The starting design is a 91-residue minibinder of helices and strands, set against a bacterial DUF192 domain-containing protein. Every structure and binding change described here comes from computer prediction, and none is measured.

Target sequence: MRRIVTGLLCVAACHSDAAEKPAPALAQGAVRFETARGPWVVRVEIAGDEASRARGLMYRRSLEPDRGMIFVFPASEEHTFWMHNTLIALDMIFLDEGRAVIGVVANAAPQTDTPRTVGRPSRYVVEVAAGDAAVHAVGPGTRAVFIGVPE

Starting binder sequence: EELERLYEEALRQVDEKLAEVRRLIEENPDFPRYSRIEEALVAFKRFIERARRMRLRGPPYHAAAVGDLAIIYMRREGDKIYVYVEVEEEQ

In silico complex, binder last:
């Protein structure tokens, strides 16, 4: 159970009756990128709230091809990502509110805290295994269709 | 100017959270979880400092999980940036 305290650190110490339980599964959907090499469907976990976006793909030891995570933000803003506690290399695909790719940060190295951005406002970011964006010719201008993902 | 002010406020809030966590470490020396949160806040501060040096123009969205212990994130609300630390309840 999490508590949010605006502007203050909130530390709740209480007895928990829960053993080590798995994190709740995230909702899932798909993103179909309309690429020059044809459609590419990525099955995604949906990070739609502060907690799921903060965790991202941290601590994951592998990510299968054609799998990823979509970060859904409440507003289009210039988002900056890092690879803190992220054990696998990733491509970060930034999309605008119209679901067009505006840039890709390719091959982000594991466990690196360098700020990563494409310098333009995004509403969504899709993270996939490093190299997948290039293999499928995903780049600026690529359009995407969301399947079961909030818009 | 305005961008510089946003970075200064973000860094000030991270320093406030660091001070709070450091007090918790002193008060609870047997609880290594607070040290993990401190380490994450130090990394978060360095991330903000790097973004400032790079003169990134948007509000820095940045979020980190500290294992199953806590989540650290930044949110812009109007002209202000707030840093939040949400701590999971102890088991």
């Amino acid at each position: 159970m999490r508590r949010i305290v605006t502007g203050l650190l909130c530390v709740a110490a209480c007895h928990s009756d829960a053993a080590e339980k798995p994190a709740p599964a995230l909702a899932q959907g798909a993103v179909r990128f309309e690429t020059a090499r044809g459609p590419w469907v990525v099955r995604v976990e949906i990070a739609g709230d502060e907690a799921s976006r903060a965790r991202g793909l941290m601590y994951r030891r592998s990510l299968e091809p054609d799998r990823g995570m979509i970060f859904v933000f409440p507003a289009s803003e210039e988002h900056t990502f890092w690879m803190h506690n992220t054990l696998i290399a990733l491509d970060m695909i930034f999309l605008d509110e119209g679901r067009a790719v505006i840039g890709v940060v390719a091959n982000a190295a594991p466990q690196t805290d360098t700020p990563r951005t494409v310098g333009r406002p995004s509403r969504y970011v899709v993270e996939v295994a490093a190299g997948d964006a290039a293999v499928h010719a995903v780049g600026p201008g690529t359009r995407a269709v969301f399947i079961g993902v909030p818009e | 100017e305005e961008l510089e002010r946003l970075y200064e406020e973000a860094l000030r809030q991270v320093d406030e959270k660091l001070a709070e966590v450091r007090r918790l470490i002193e008060e609870n020396p047997d609880f290594p979880r607070y040290s993990r949160i401190e380490e994450a806040l130090v990394a978060f501060k360095r991330f903000i400092e790097r973004a400032r040096r790079m003169r990134l123009r948007g509000p820095p969205y940045h979020a980190a999980a500290v294992g199953d212990l806590a989540i650290i994130y930044m949110r812009r609300e109007g002209d202000k940036i707030y840093v939040y630390v949400e701590v999971e309840e102890e088991q």

The binder's second helix lies across the target's Trp82 and Pro115, with Phe47 touching both. Its first strand runs past Trp82, and the following loop reaches the target's Arg55 and Tyr59. Its first helix and third strand meet the target's N-terminal segment. Each step edits the best design so far.

## Step 1: Ala63

In silico, A63V should lower affinity for the target. Ala63, in the binder's first strand, rests against the target's Ala54 and makes a backbone hydrogen bond to Trp82. The variant has no reliable pose, so valine's contacts are unknown. Its branched side chain may fit poorly in this arrangement, and the edit is dropped.

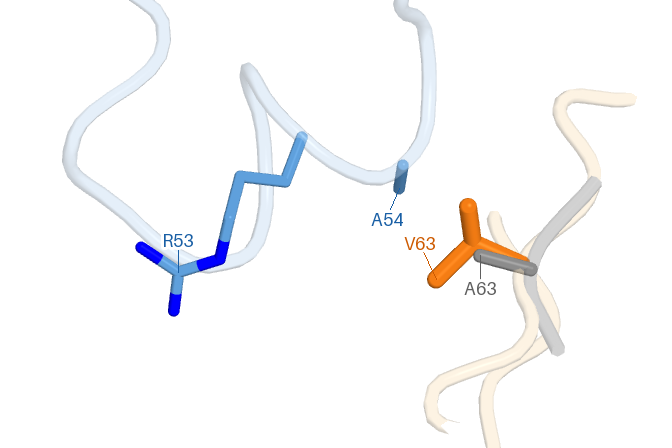
A63V near the target's Arg53 and Ala54, with the old side chain gray, the new one orange and target residues blue. Dashes in these pictures mark polar contacts in a single prediction; the discussion ignores those that don't recur across predictions.

## Step 2: Lys17, Gly58 and Glu90

The K17F, G58K, E90L variant is predicted to engage the target less strongly than the best design so far. All three original residues are peripheral: Lys17 grazes the target's Gly7 and Leu8, Gly58 its Glu78, and Glu90 the stretch around His15. These faint contacts do not explain the loss, and the variant's placement is uncertain. The starting design stays.

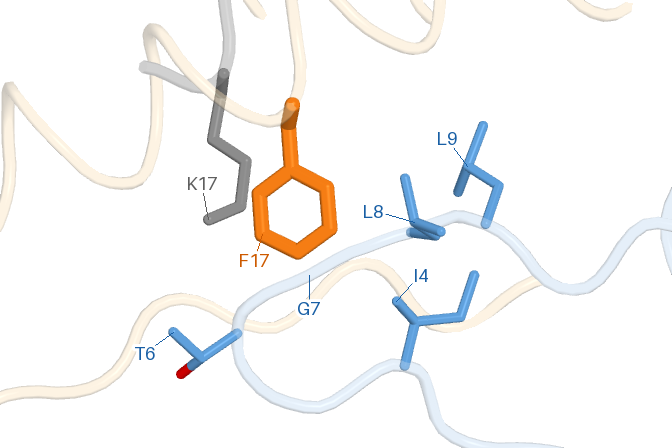
K17F beside the target's Thr6, Gly7, Leu8 and Leu9.

## Step 3: Lys17, Leu24 and Ala65

K17Q, L24F and A65V together give what is likely a poorer binder, and are discarded. Leu24, in the first helix, contacts the target's Leu9 and Val11, while the loop residue Ala65 lies against its Arg55. Enlarging either could crowd an existing contact, but with no dependable pose neither can be separated from the change at Lys17.

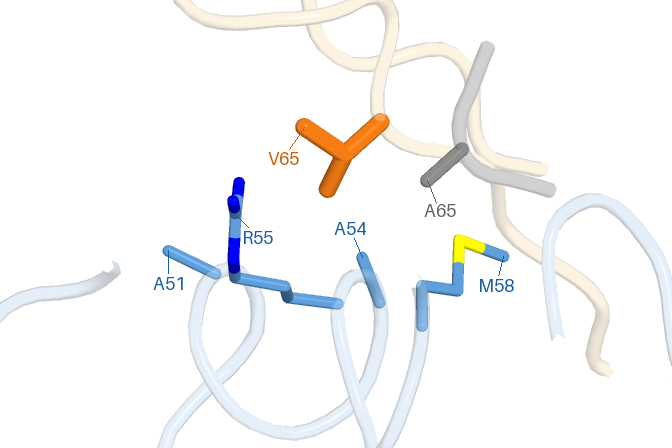
A65V among the target's Ala51, Ala54, Arg55 and Met58.

## Step 4: Tyr34, Phe47 and Asp68

After Y34L, F47I and D68Q, the binder is expected to hold the target far more loosely, so none is kept. Tyr34 only brushes the target's Val11, but Phe47 covers Thr80, Phe81, Trp82 and Pro115, and Asp68 forms a salt bridge with Arg55. Isoleucine lacks the broad aromatic face and glutamine lacks the charge. Either loss could matter, although the variant cannot be placed with confidence.

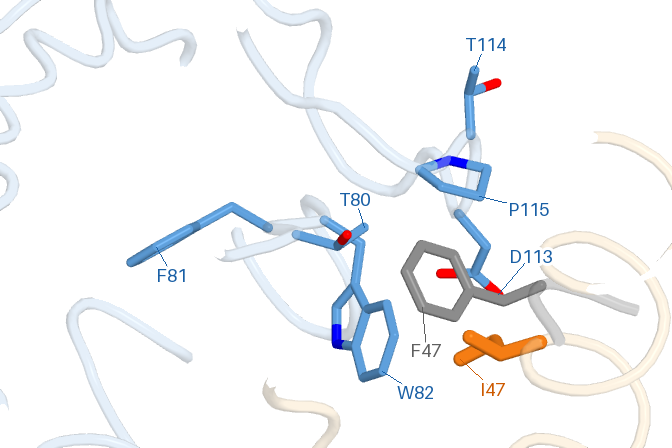
F47I facing the target's Thr80, Phe81, Trp82 and Pro115.

## Step 5: Lys17, Val21 and Leu56

In silico, K17H, V21Y and L56F should weaken binding. Lys17 and Val21, on the first helix, only skim the target's N-terminal segment, while the loop residue Leu56 sits against its Thr117. All three become rings, which may be hard to accommodate, but no clear pose emerges to show this. The edits are set aside.

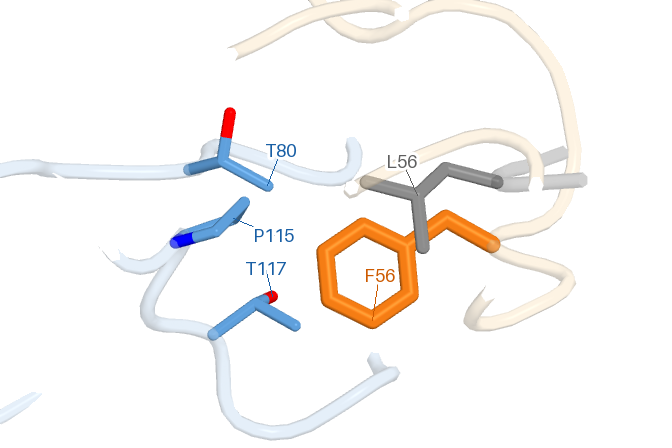
L56F near the target's Thr80, Pro115 and Thr117.

## Step 6: Tyr73, Tyr84 and Val87

The Y73D, Y84N, V87L variant engages the target less strongly in the prediction. These binder strand positions originally contact the target's Glu50, Thr6 and Leu9, respectively. Two large rings disappear, and aspartate could put a negative charge near Glu50. Both are plausible costs, though the pose is unresolved. The starting design remains.

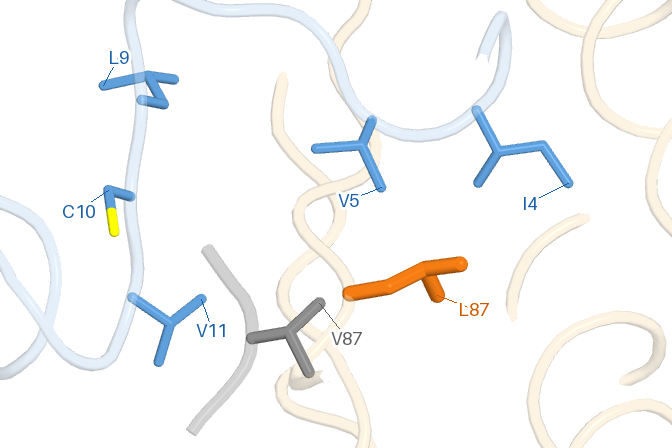
V87L beside the target's Ile4, Val5, Leu9 and Val11.

## Step 7: Pro59 and His62

With P59L and H62F, the binder is likely on par with the best design so far. His62, in the first strand, both touches and hydrogen-bonds to the target's Trp82; phenylalanine keeps only the packing. Leu59 comes lightly against the target's Glu78 and Thr80, and the binder's Glu88 stops packing against Arg2. The histidine's hydrogen bond appears dispensable, but neither edit is adopted.

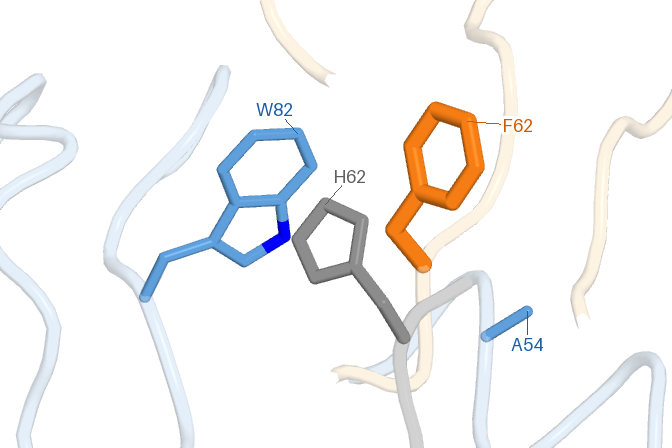
H62F near the target's Ala54 and Trp82, with the old binder laid onto the new pose.

## Step 8: Pro60 and Gly67

After P60N and G67V, the modelled binder holds on about as tightly as before. Asn60 grazes the target's Glu77 and Glu78, and position 67 loses its backbone hydrogen bonds to Arg55 and Tyr59. The binder moves: His62 trades the target's Trp82 for Glu50, while Ala64 picks up Ala54 and a backbone bond to Trp82. Gains and losses seem to balance, and the edits are not retained.

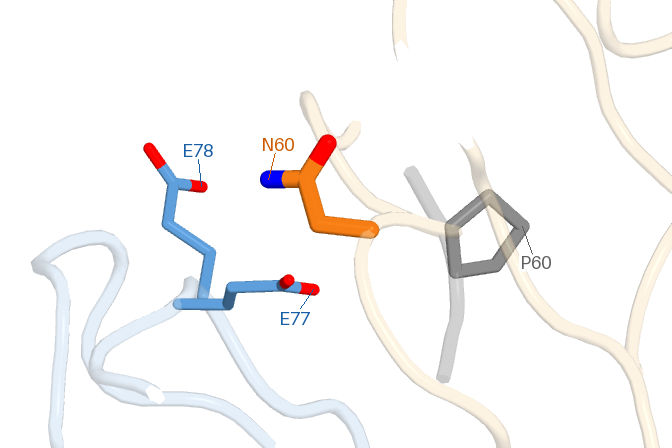
P60N near the target's Glu77 and Glu78, with the old binder superimposed on the new pose.

## Step 9: Val66 and Val87

In silico, V66P and V87I should raise affinity, and both are carried forward. Pro66 lightly touches the target's Tyr59 and Asn85, while Ile87 exchanges packing on Leu9 for a slight contact with Arg3. Elsewhere the binder loses His62's hydrogen bond to Trp82, Ala63's contact with Ala54 and Glu89's salt bridge to Arg3. The contacts do not explain the gain; proline may help by stiffening its loop.

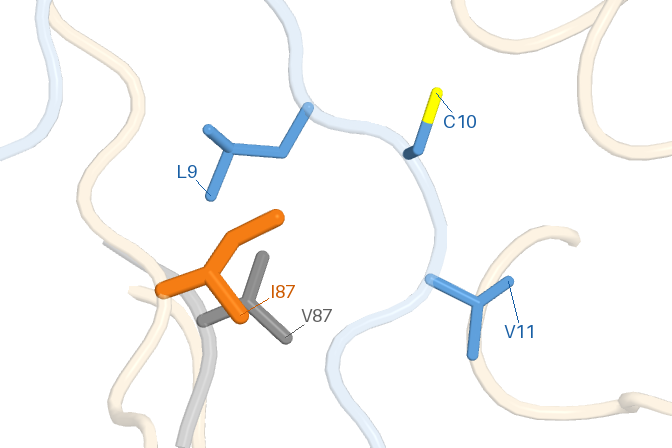
V87I with the target's Leu9, Cys10 and Val11.

## Step 10: Lys17, Ala40 and Ala63

The K17A, A40E, A63V variant is predicted to engage the target more strongly, and becomes the best design so far. Ala40 had no stable partner, but glutamate reaches from the second helix to hydrogen-bond with the target's His84 and Asn85. Val63 extends alanine's contact with Trp82 to Phe81. Ala17 only grazes the target's Thr6, but the pose shifts and the binder's Gln13 now hydrogen-bonds to Thr6 and the backbone of Gly7.

A63V alone was unfavorable in step 1, so its effect may depend on the surrounding sequence and pose, or its companions may outweigh it.

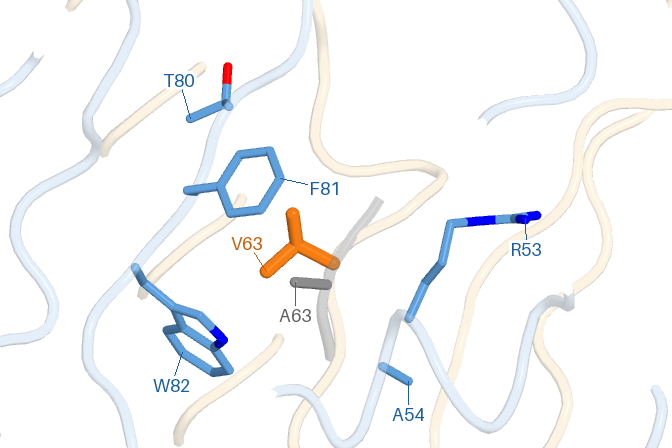
A63V with the target's Ala54, Thr80, Phe81 and Trp82.

## Step 11: Tyr34, Phe47 and Arg50

Y34D, F47Y and R50L likely make a poorer binder, and are rejected. Tyr47 adds a hydrogen bond to the target's Thr80 but no longer packs against Thr80 or Phe81. Leu50 touches Pro115 as arginine did, and Asp34 loses a faint contact with Arg2. The binder's Gln13 and Glu16 also lose their side-chain hold on Thr6. The new hydrogen bond apparently does not offset these losses.

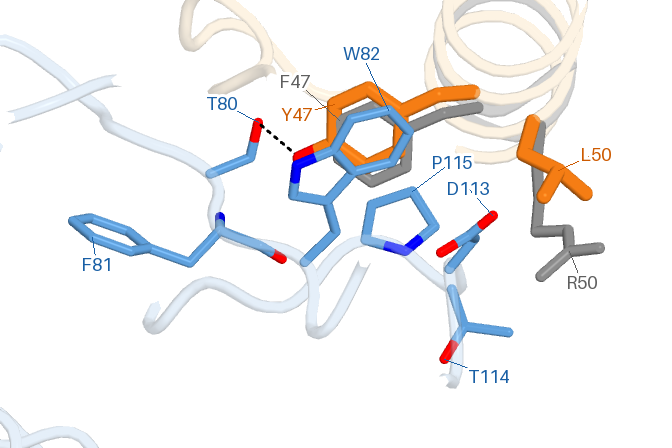
F47Y and R50L facing the target's Thr80, Phe81, Trp82 and Pro115.

## Step 12: Gln13, Asn28 and Arg57

After Q13V, N28A and R57L, the binder is expected to hold on far more loosely. Val13 still touches the target's Thr6 but cannot make glutamine's hydrogen bonds. Leu57 likewise touches Glu78 without arginine's salt bridge, and position 28 stays out of contact. The binder shifts and its third strand loses a backbone bond to Thr6, although Arg75 gains a salt bridge to the target's Glu50. Packing seems a poor substitute for these polar pairings, and the edits are dropped.

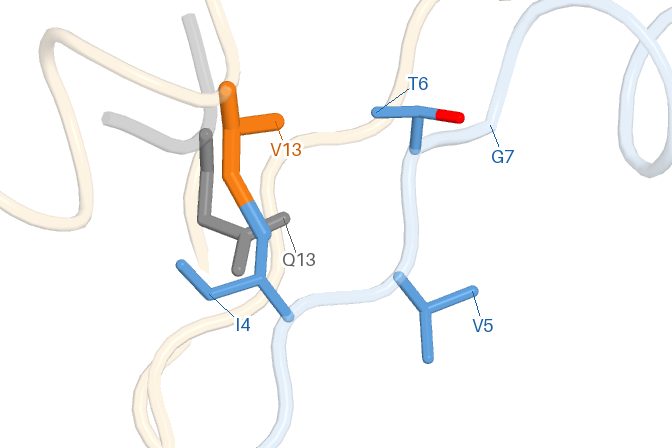
Q13V beside the target's Ile4, Val5, Thr6 and Gly7.

## Step 13: His62

In silico, H62G should raise affinity, and it is kept. By now histidine lies against the target's Phe73. Glycine instead makes a backbone hydrogen bond to Trp82, while the binder's Tyr61 takes over Phe73 and Val63 gains the target's Met58 and His84. Phe47 loses Phe81. Removing the side chain probably lets the strand settle closer, which swapping one ring for another in step 7 would not allow.

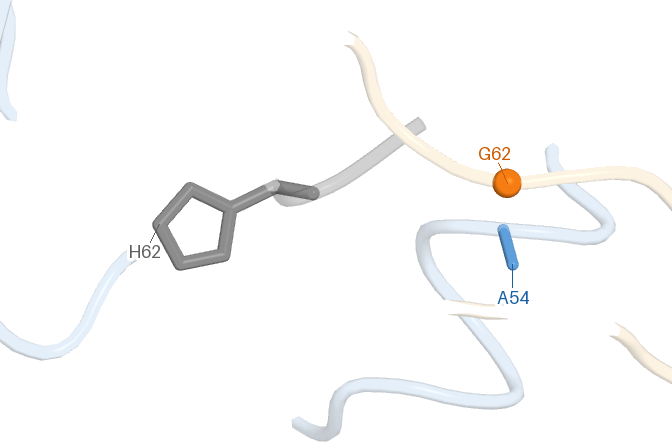
H62G near the target's Ala54, with the old binder overlaid on the new pose.

## Step 14: Ala64

The A64S variant engages the target less strongly in the prediction, so alanine stays. Both residues, in the first strand, lie against the target's Arg55 and make backbone hydrogen bonds to Tyr59 and Asn85. The binder's Tyr82 even gains contact with Leu8. The contacts leave the loss unexplained, though a hydroxyl may be costly to bury here.

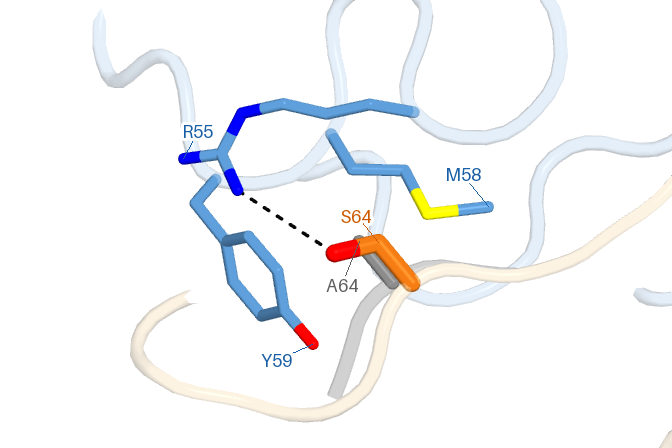
A64S among the target's Arg55, Met58 and Tyr59.

## Step 15: Ala64, Lys80 and Tyr84

A64V, K80R and Y84V likely give a much poorer binder, and are discarded. Val64 adds contact with the target's Met58 but loses the backbone bonds to Tyr59 and Asn85. In the third strand, Val84 keeps the target's Val5 and gives up Arg3, while Arg80 merely brushes Leu8. Taken with step 14, this suggests that position 64 suits a small nonpolar residue, though losing the tyrosine may also count.

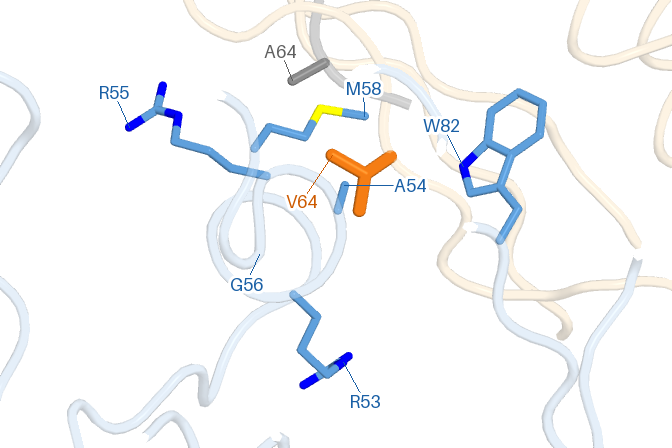
A64V near the target's Ala54, Arg55, Met58 and Trp82, with the old binder laid onto the new pose.

## Step 16: Arg57 and Met74

After R57K and M74Y, the modelled binder holds on more loosely, and neither is kept. Lysine preserves the loop's charge and its contact with the target's Glu78, but not the salt bridge. Position 74 has no lasting contact either way, yet the first helix loses interactions with the target's Arg2, Ile4 and Gly7. As step 12 also suggests, arginine's forked guanidinium may be the better partner for Glu78.

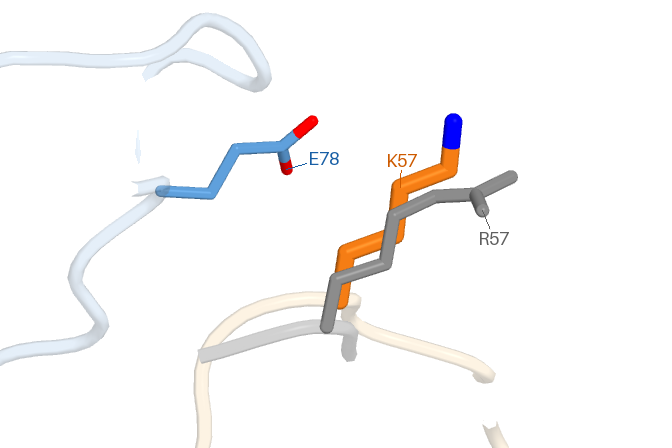
R57K beside the target's Glu78.

## Step 17: Ala43 and Met54

In silico, A43T and M54W should lower affinity. Both sit on the second helix and add contact: Thr43 presses on the target's Trp82 and His84, which alanine only grazed, and Trp54 reaches Thr114 as well as Pro115. The extra bulk may strain the fit, though the contacts do not show why. The smaller residues stay.

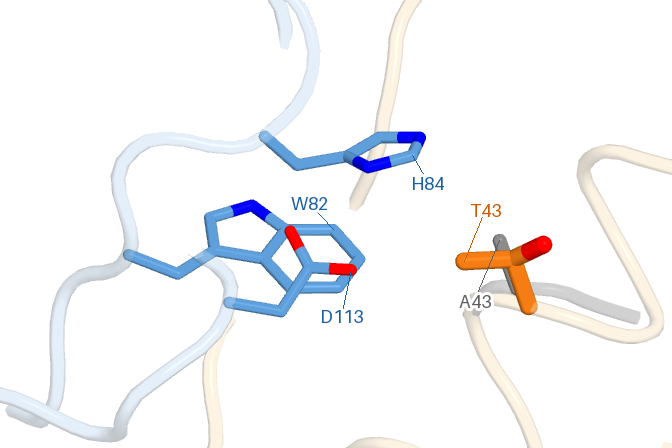
A43T near the target's Trp82, His84 and Asp113.

## Step 18: Tyr61 and Gly67

The Y61F, G67E variant is predicted to engage the target more strongly, and both edits are retained. Tyr61 touched the target's Phe73 and His79; phenylalanine lies among Arg53, Ala54, Phe73 and Phe81. Position 67 has no settled contact before or after, and the binder loses Phe44's packing on Trp82, Leu56's on Thr117 and Arg75's salt bridge to Glu50. A ring without a hydroxyl plausibly suits this largely nonpolar pocket, although the edits are not tried separately.

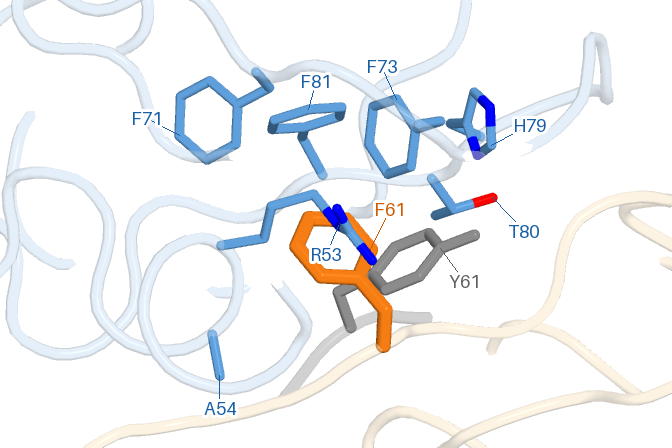
Y61F among the target's Arg53, Ala54, Phe73 and Phe81.

## What the predictions favor

The best design overall carries K17A, A40E, Y61F, H62G, A63V, V66P, G67E and V87I. It is predicted to bind far better than the starting design, with a confidently modelled interface.

Final binder sequence: EELERLYEEALRQVDEALAEVRRLIEENPDFPRYSRIEEELVAFKRFIERARRMRLRGPPFGVAAPEDLAIIYMRREGDKIYVYVEIEEEQ

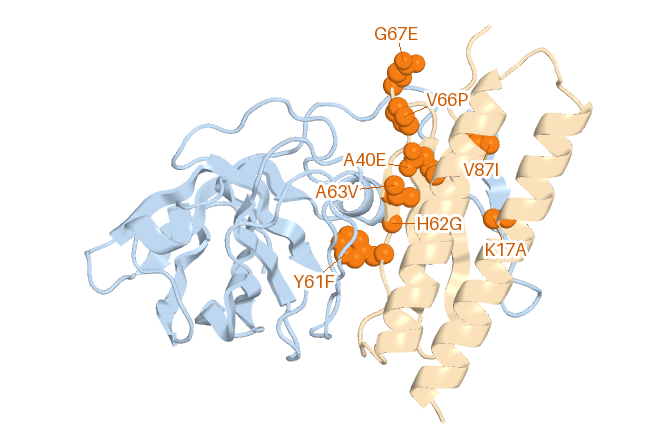
The final complex, with the target pale blue, the binder pale orange and the side chains that differ from the start as orange spheres.

At the center, the predictions favor nonpolar packing beside a closely approaching backbone. The binder's Phe47 covers the target's Trp82 and Pro115, Phe61 sits by Phe73 and Phe81, and Val63 meets Met58 and Trp82. Glycine at 62 and alanine at 64 appear to leave room for backbone hydrogen bonds to the target's Trp82, Tyr59 and Asn85.

Around this center they favor matched polar side chains: the binder's Gln13 with the target's Thr6 and Gly7, Glu40 with His84 and Asn85, Arg57 with Glu78, and Asp68 with Arg55. The binder's third strand also pairs with the target's N-terminal backbone, through Val83, Val85 and Ile87.

The predictions disfavor serine at binder position 64 and, on the weaker evidence of combined edits, valine there, extra bulk at 43 and 54, and replacement of Gln13, Phe47 or Arg57. Added contact alone is an unreliable guide to predicted affinity for this target.